Engineering a Nanobody Against a Planctomycetota NUDIX Protein

A site built from strands and neighbouring helices poses a mixed chemical problem. A binder must cover nonpolar side chains while compensating backbone groups and charged residues for the water it displaces. Here the site belongs to a NUDIX domain-containing protein from Planctomycetota, and the binder is a nanobody (VHH). None of these binders has been made or assayed; all structures and binding effects are predictions.

Target sequence: MNVIQGVVVVVHREGRFLMIQRAPHILAGGAWCFVGGGIEPGETQEAAVVREFREEVGGGVRPIGKVWEYTRPDGMLILHWWLADLEDDALTLNLEEVTQCRWCTPDEIDTLTNVLESNRAFLREVGRALLAPQ

Starting nanobody: DVQLVESGGGLVQPGGSLRLSCAASGDISNIILMGWYRQAPGKQRELVATILASGRTFYADSVKGRFTISRDNAKNTVYLQMNSLRPEDTAVYYCNAYQGSRRTRSKSYWGQGTLVTVSS

Residues are numbered sequentially along each chain, without an antibody scheme. In the starting model, the binder's framework and CDR2 lie against the target strand from I64 to W68, with binder Y37 and T50 hydrogen bonding to its backbone. CDR3 reaches target H12 and D85.

1. The first step changes Y to R at position 98, in CDR3. The tyrosine hydrogen bonds to target H12 and D85 and rests against I64 and L83. The variant is predicted to bind far worse than the starting design and is discarded. It cannot be placed reliably on the target, so its contacts are unknown. A flexible, charged chain probably cannot replace a ring that serves both polar and nonpolar neighbours.

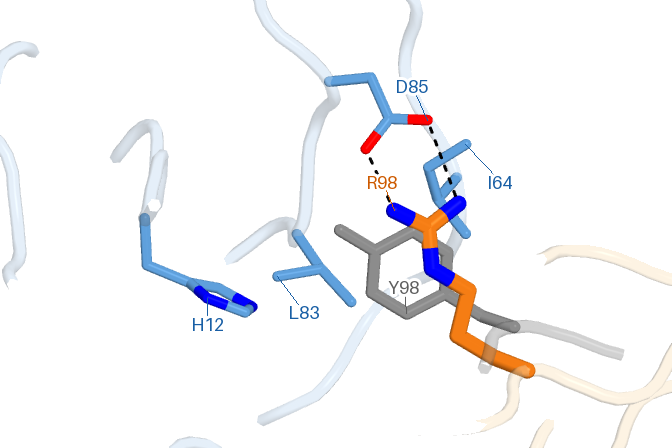
Y to R at position 98, with the old side chain in gray, the new one in orange, and target H12, I64, L83 and D85 in blue. Only one of the repeated predictions is pictured each time, with dashes for its possible hydrogen bonds; some don't hold up in repeat predictions, and the text doesn't count them.

2. This step combines F to Y at position 58, in CDR2, with R to W at position 105, in CDR3. F58 lies on target K66, V67 and W68, while R105 grazes target D89. Predicted binding trails that of the starting design, and both substitutions are dropped. Y58 additionally reaches target E69, but W105 finds no lasting partner and binder R56 slips off target V126. The cost cannot be assigned to either substitution alone.

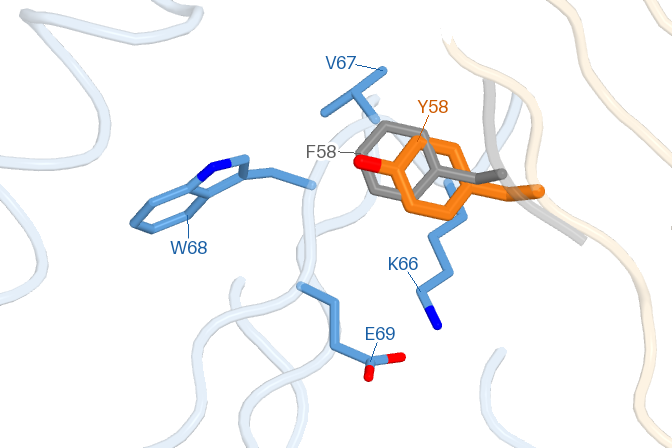
F to Y at position 58, beside target K66, V67, W68 and E69.

3. Next comes F to W at position 58, again replacing the ring on target K66, V67 and W68. With tryptophan swapped in, the nanobody ends up a weaker predicted binder, so F58 stays. W58 touches only target K66, suggesting that the larger ring fits poorly along the strand.

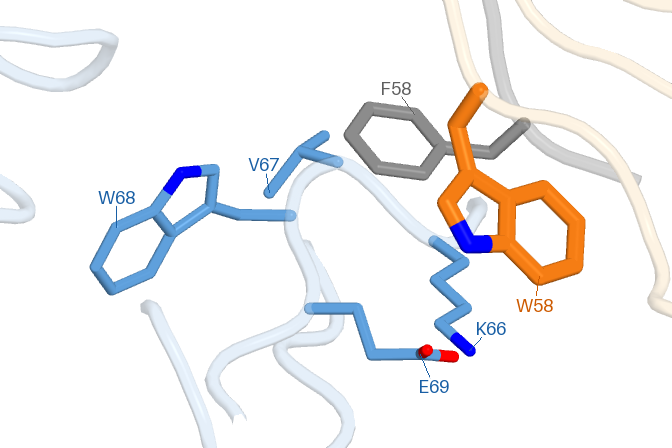
F to W at position 58, with target residues K66 through E69.

4. In CDR1, I to V at position 32 shortens a side chain that leans on target L130. The modelled binder is likely looser than the starting design and is set aside. V32 only brushes target A129 and L130. Binder F58 gains contact with target E69, but binder R56 and Y98 lose target V126 and D85, respectively. The extra carbon of isoleucine may help seat the wider interface.

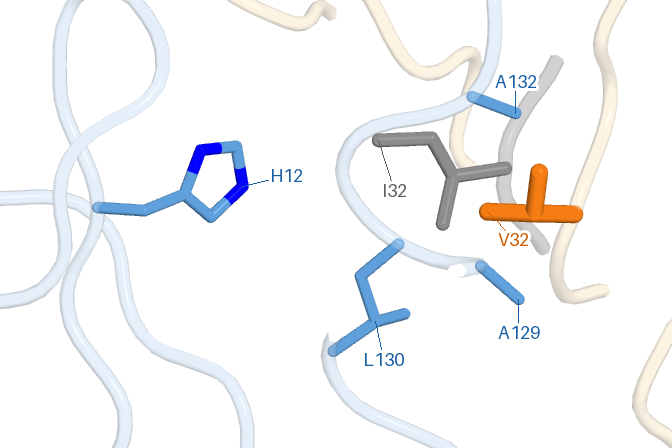
I to V at position 32, with target H12, A129, L130 and A132.

5. This step pairs I to T at position 31, in CDR1, with Y to E at position 59, in CDR2. Neither original residue touches the target consistently. Once both are made, the predicted interaction is strengthened, and this becomes the best design so far. T31 makes a backbone hydrogen bond with target Q134, while E59 has no stable partner. Binder L33 now meets target I64, and binder D61 approaches the like charge of target E69. The new contacts may explain the gain, but neither substitution can claim it alone.

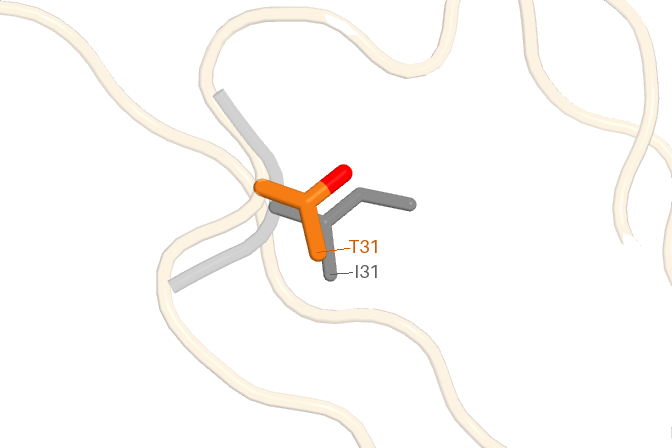
I to T at position 31, with no target residue near enough to draw.

6. In CDR3, S to D at position 106 replaces a serine in faint contact with target H12 and D85. The computed verdict is greatly reduced binding, and serine is retained. D106 hydrogen bonds to target H12 but sits near the negative D85. Binder Y98 loses its bond to H12, and binder I32 leaves target L130. Charge repulsion and competition for the histidine are plausible causes.

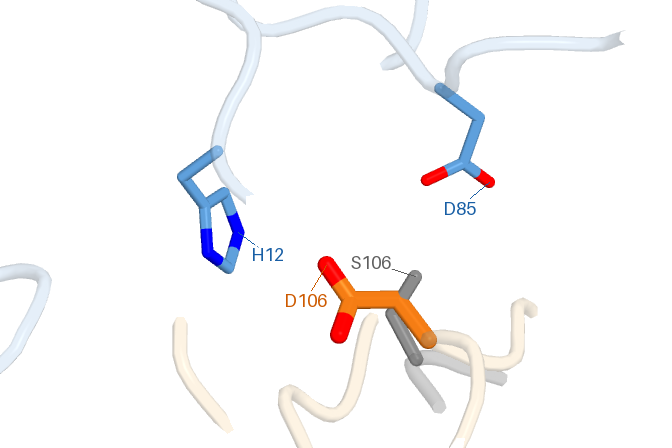
S to D at position 106, beside target H12 and D85.

7. Also in CDR3, R to M at position 102 replaces an arginine that skims target E14, G15, L131 and P133. The variant is predicted to bind worse than the best design so far and is not kept. M102 keeps only light contact with target E14 and G15. Losing a positive charge near E14 may be the cost.

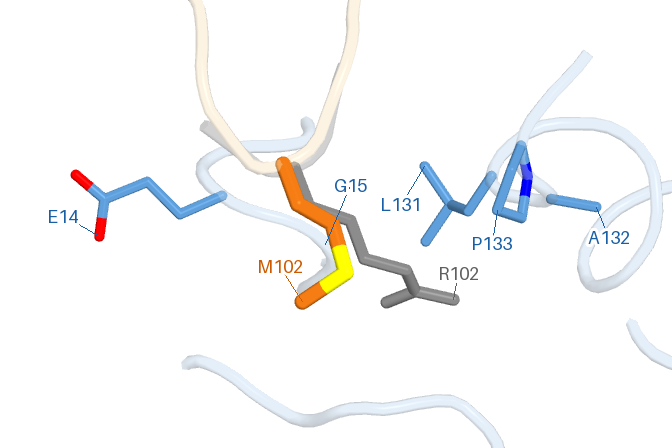
R to M at position 102, with target E14, G15, L131, A132 and P133.

8. F to Y at position 58 is now made alone, where phenylalanine spans target K66 through E69. Predicted binding resembles that of the best design so far, which keeps F58. Y58 contacts just target V67 and W68, and binder I32 loses target L130. The hydroxyl appears to offer no net benefit. This casts suspicion on W105 in step 2, although the surrounding sequence has since changed.

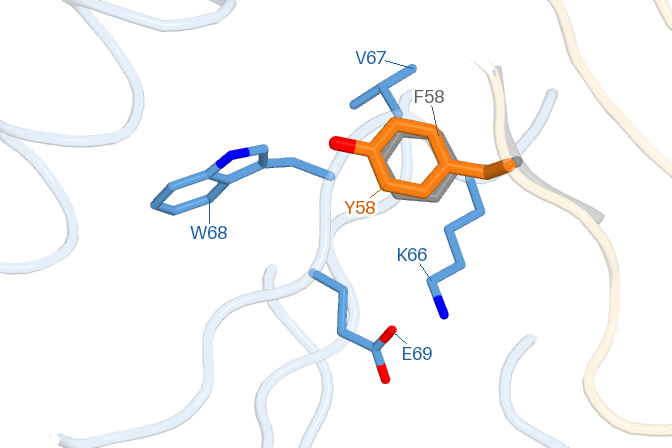
F to Y at position 58, with target residues K66 through E69.

9. F to E at position 58 exchanges the same ring, lying along target K66 through E69, for an acid. The nanobody ends up a stronger predicted binder, and E58 is carried forward. Glutamate still lies against target K66, V67 and W68, and it hydrogen bonds to the backbone of E69. Binder K64 gains a salt bridge to target E69, binder D61 bonds to target Q45, and binder R102 settles against target E14. These gains apparently outweigh placing E58 near the negative side chain of E69.

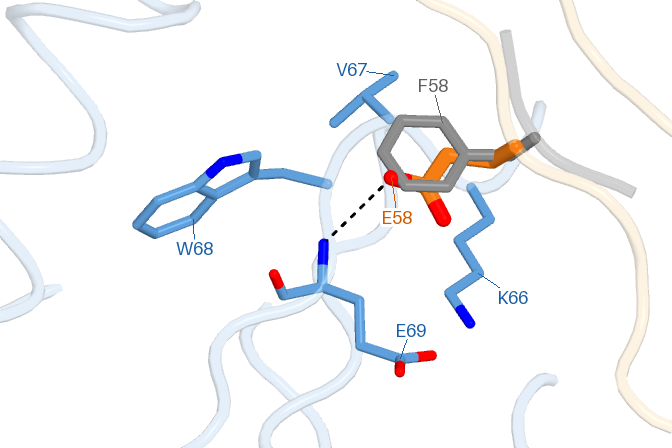
F to E at position 58, beside target K66, V67, W68 and E69.

10. Within CDR2, A to F at position 53 accompanies R to S at position 56. A53 grazes target Q134, while R56 lies on target W68 and V126 and forms a salt bridge with E125. The modelled binder is likely far looser than the best design so far, and the pair is rejected. No dependable arrangement of the complex emerges. Added bulk at 53, lost contacts at 56, or both could be responsible.

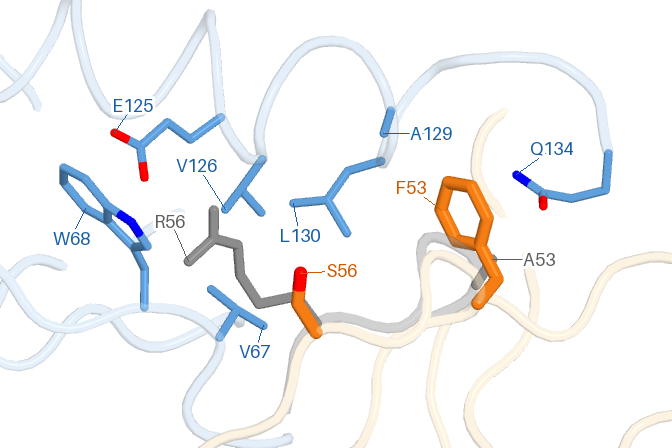
A to F at position 53 and R to S at position 56, with target residues including W68, E125, V126 and Q134.

11. S to I at position 54 enlarges a CDR2 residue that only just reaches target A129. Once it is made, the predicted interaction is undermined, so serine stays. Isoleucine sits more fully against A129, but the hydrogen bonds from binder E58 to target E69 and from binder D61 to target Q45 disappear. The local gain may shift the binder away from more useful contacts.

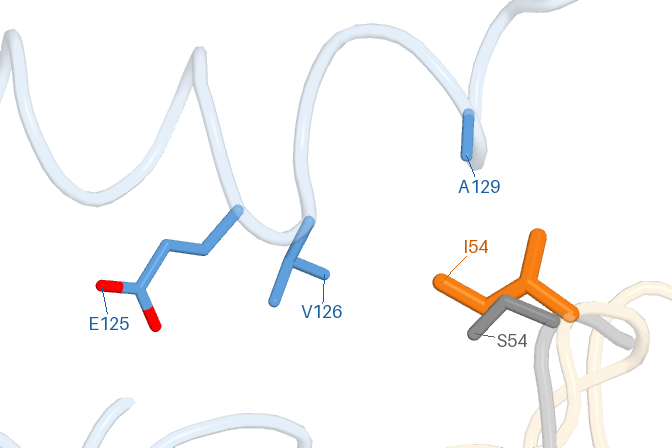
S to I at position 54, with target E125, V126 and A129.

12. R to H at position 56 replaces the arginine that contacts target W68 and V126 and pairs with E125. The computed verdict is improved binding, and H56 joins the best design so far. Histidine keeps target V126, gives up W68 and the salt bridge, and hydrogen bonds to the backbone of V67. A compact side chain bonded to the strand may be worth more than a flexible ion pair.

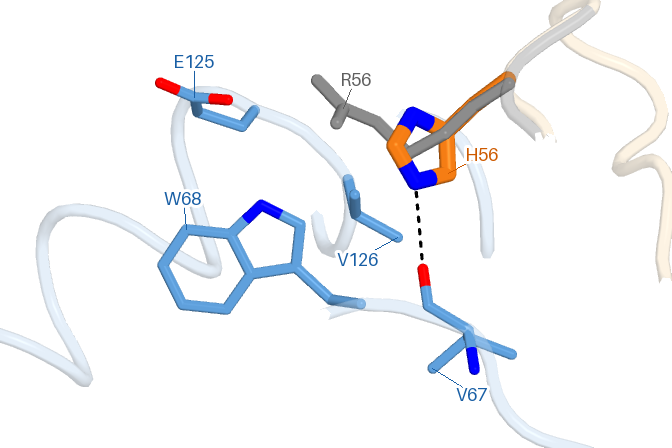
R to H at position 56, with target V67, W68, E125 and V126.

13. In CDR1, N to H at position 30 alters a residue in slight contact with target Q134. The variant is predicted to bind about as well as the best design so far and is not adopted. H30 makes fuller contact with Q134, but this terminal residue may be too mobile to reward it.

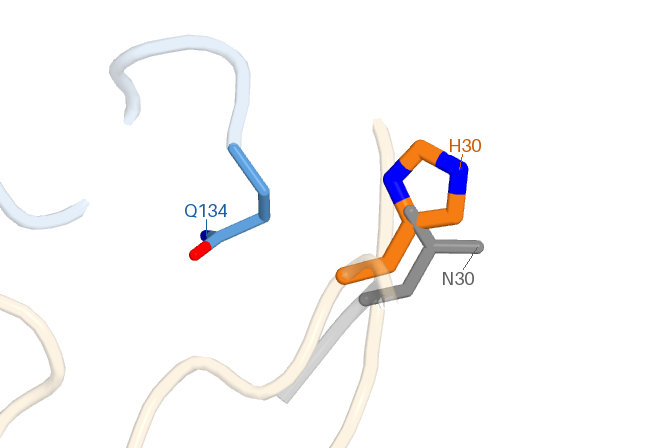
N to H at position 30, beside target Q134.

14. This step combines E to F at position 58 with R to L at position 102. E58 lies along target K66 through W68 and bonds to the backbone of E69, while R102 rests on target E14. Predicted binding falls far behind that of the best design so far, and neither substitution is kept. F58 touches only target K66, and L102 still meets E14. Binder T50 and L52 lose contact with target G65 and V67, respectively. Steps 7 and 9 suggest that both substitutions contribute, by removing a positive charge and a backbone bond.

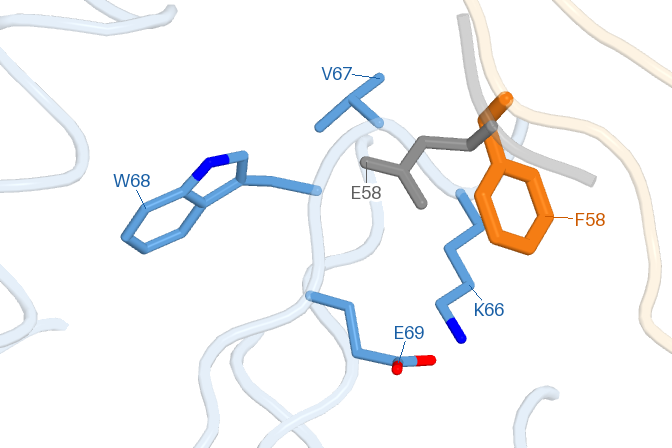
E to F at position 58, with target residues K66 through E69.

15. Y to T at position 98 puts a short hydroxyl-bearing side chain in place of the tyrosine that bonds to target H12 and D85 and covers I64 and L83. The nanobody ends up a far weaker predicted binder, so Y98 stays. T98 reaches only target I64. Binder S106 picks up a bond to target D85, but binder L47 and T50 lose target G65. As step 1 also suggests, the position seems to need tyrosine's ring and reach.

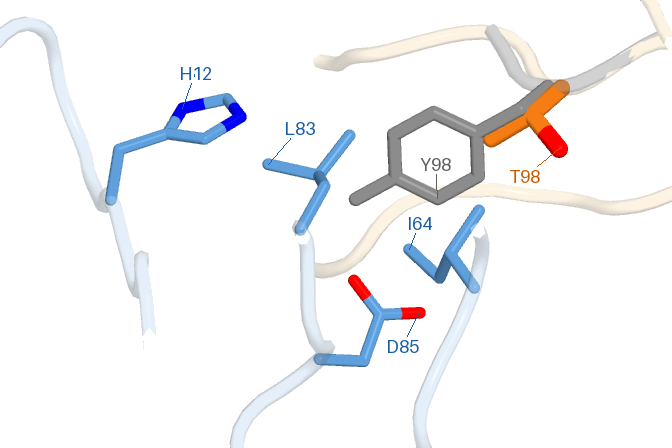
Y to T at position 98, with target H12, I64, L83 and D85.

The best design overall comes from step 12 and carries T31, H56, E58 and E59. It is predicted to bind far better than the starting nanobody, with a confidently modelled interface.

Final nanobody: DVQLVESGGGLVQPGGSLRLSCAASGDISNTILMGWYRQAPGKQRELVATILASGHTEEADSVKGRFTISRDNAKNTVYLQMNSLRPEDTAVYYCNAYQGSRRTRSKSYWGQGTLVTVSS

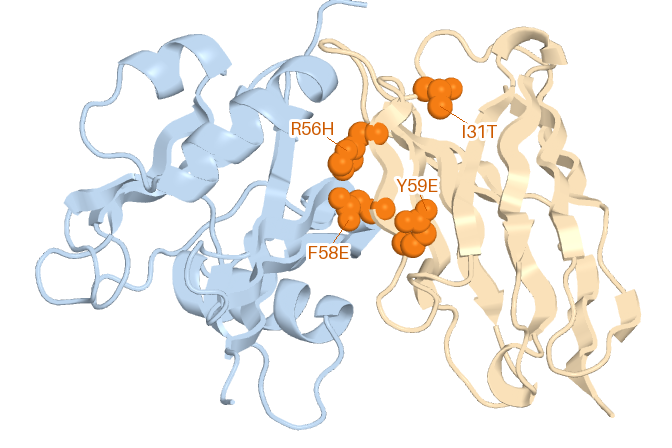
The final complex, with the target in pale blue, the binder in pale orange, and side chains that differ from the start as orange spheres.

The predictions favor a binder that hydrogen bonds to the backbone of the target strand from I64 to E69. Binder Y37, T50, H56 and E58 supply these bonds, while L47 and L52 add nonpolar contact. Histidine is preferred to arginine at 56, and glutamate to the aromatic residues at 58, with binder K64 pairing with target E69. In CDR3, the models favor tyrosine at 98 to span target H12, I64, L83 and D85, and a positive side chain at 102 near target E14. Binder T31 and E59 are supported only as a pair.

The same predictions argue against shortening binder I32, adding bulk at 54, placing tryptophan at 58, or putting an acid at 106 beside target D85. A nearby like charge appears tolerable when new hydrogen bonds and a compensating ion pair accompany it, and costly when it disturbs the bonding of Y98.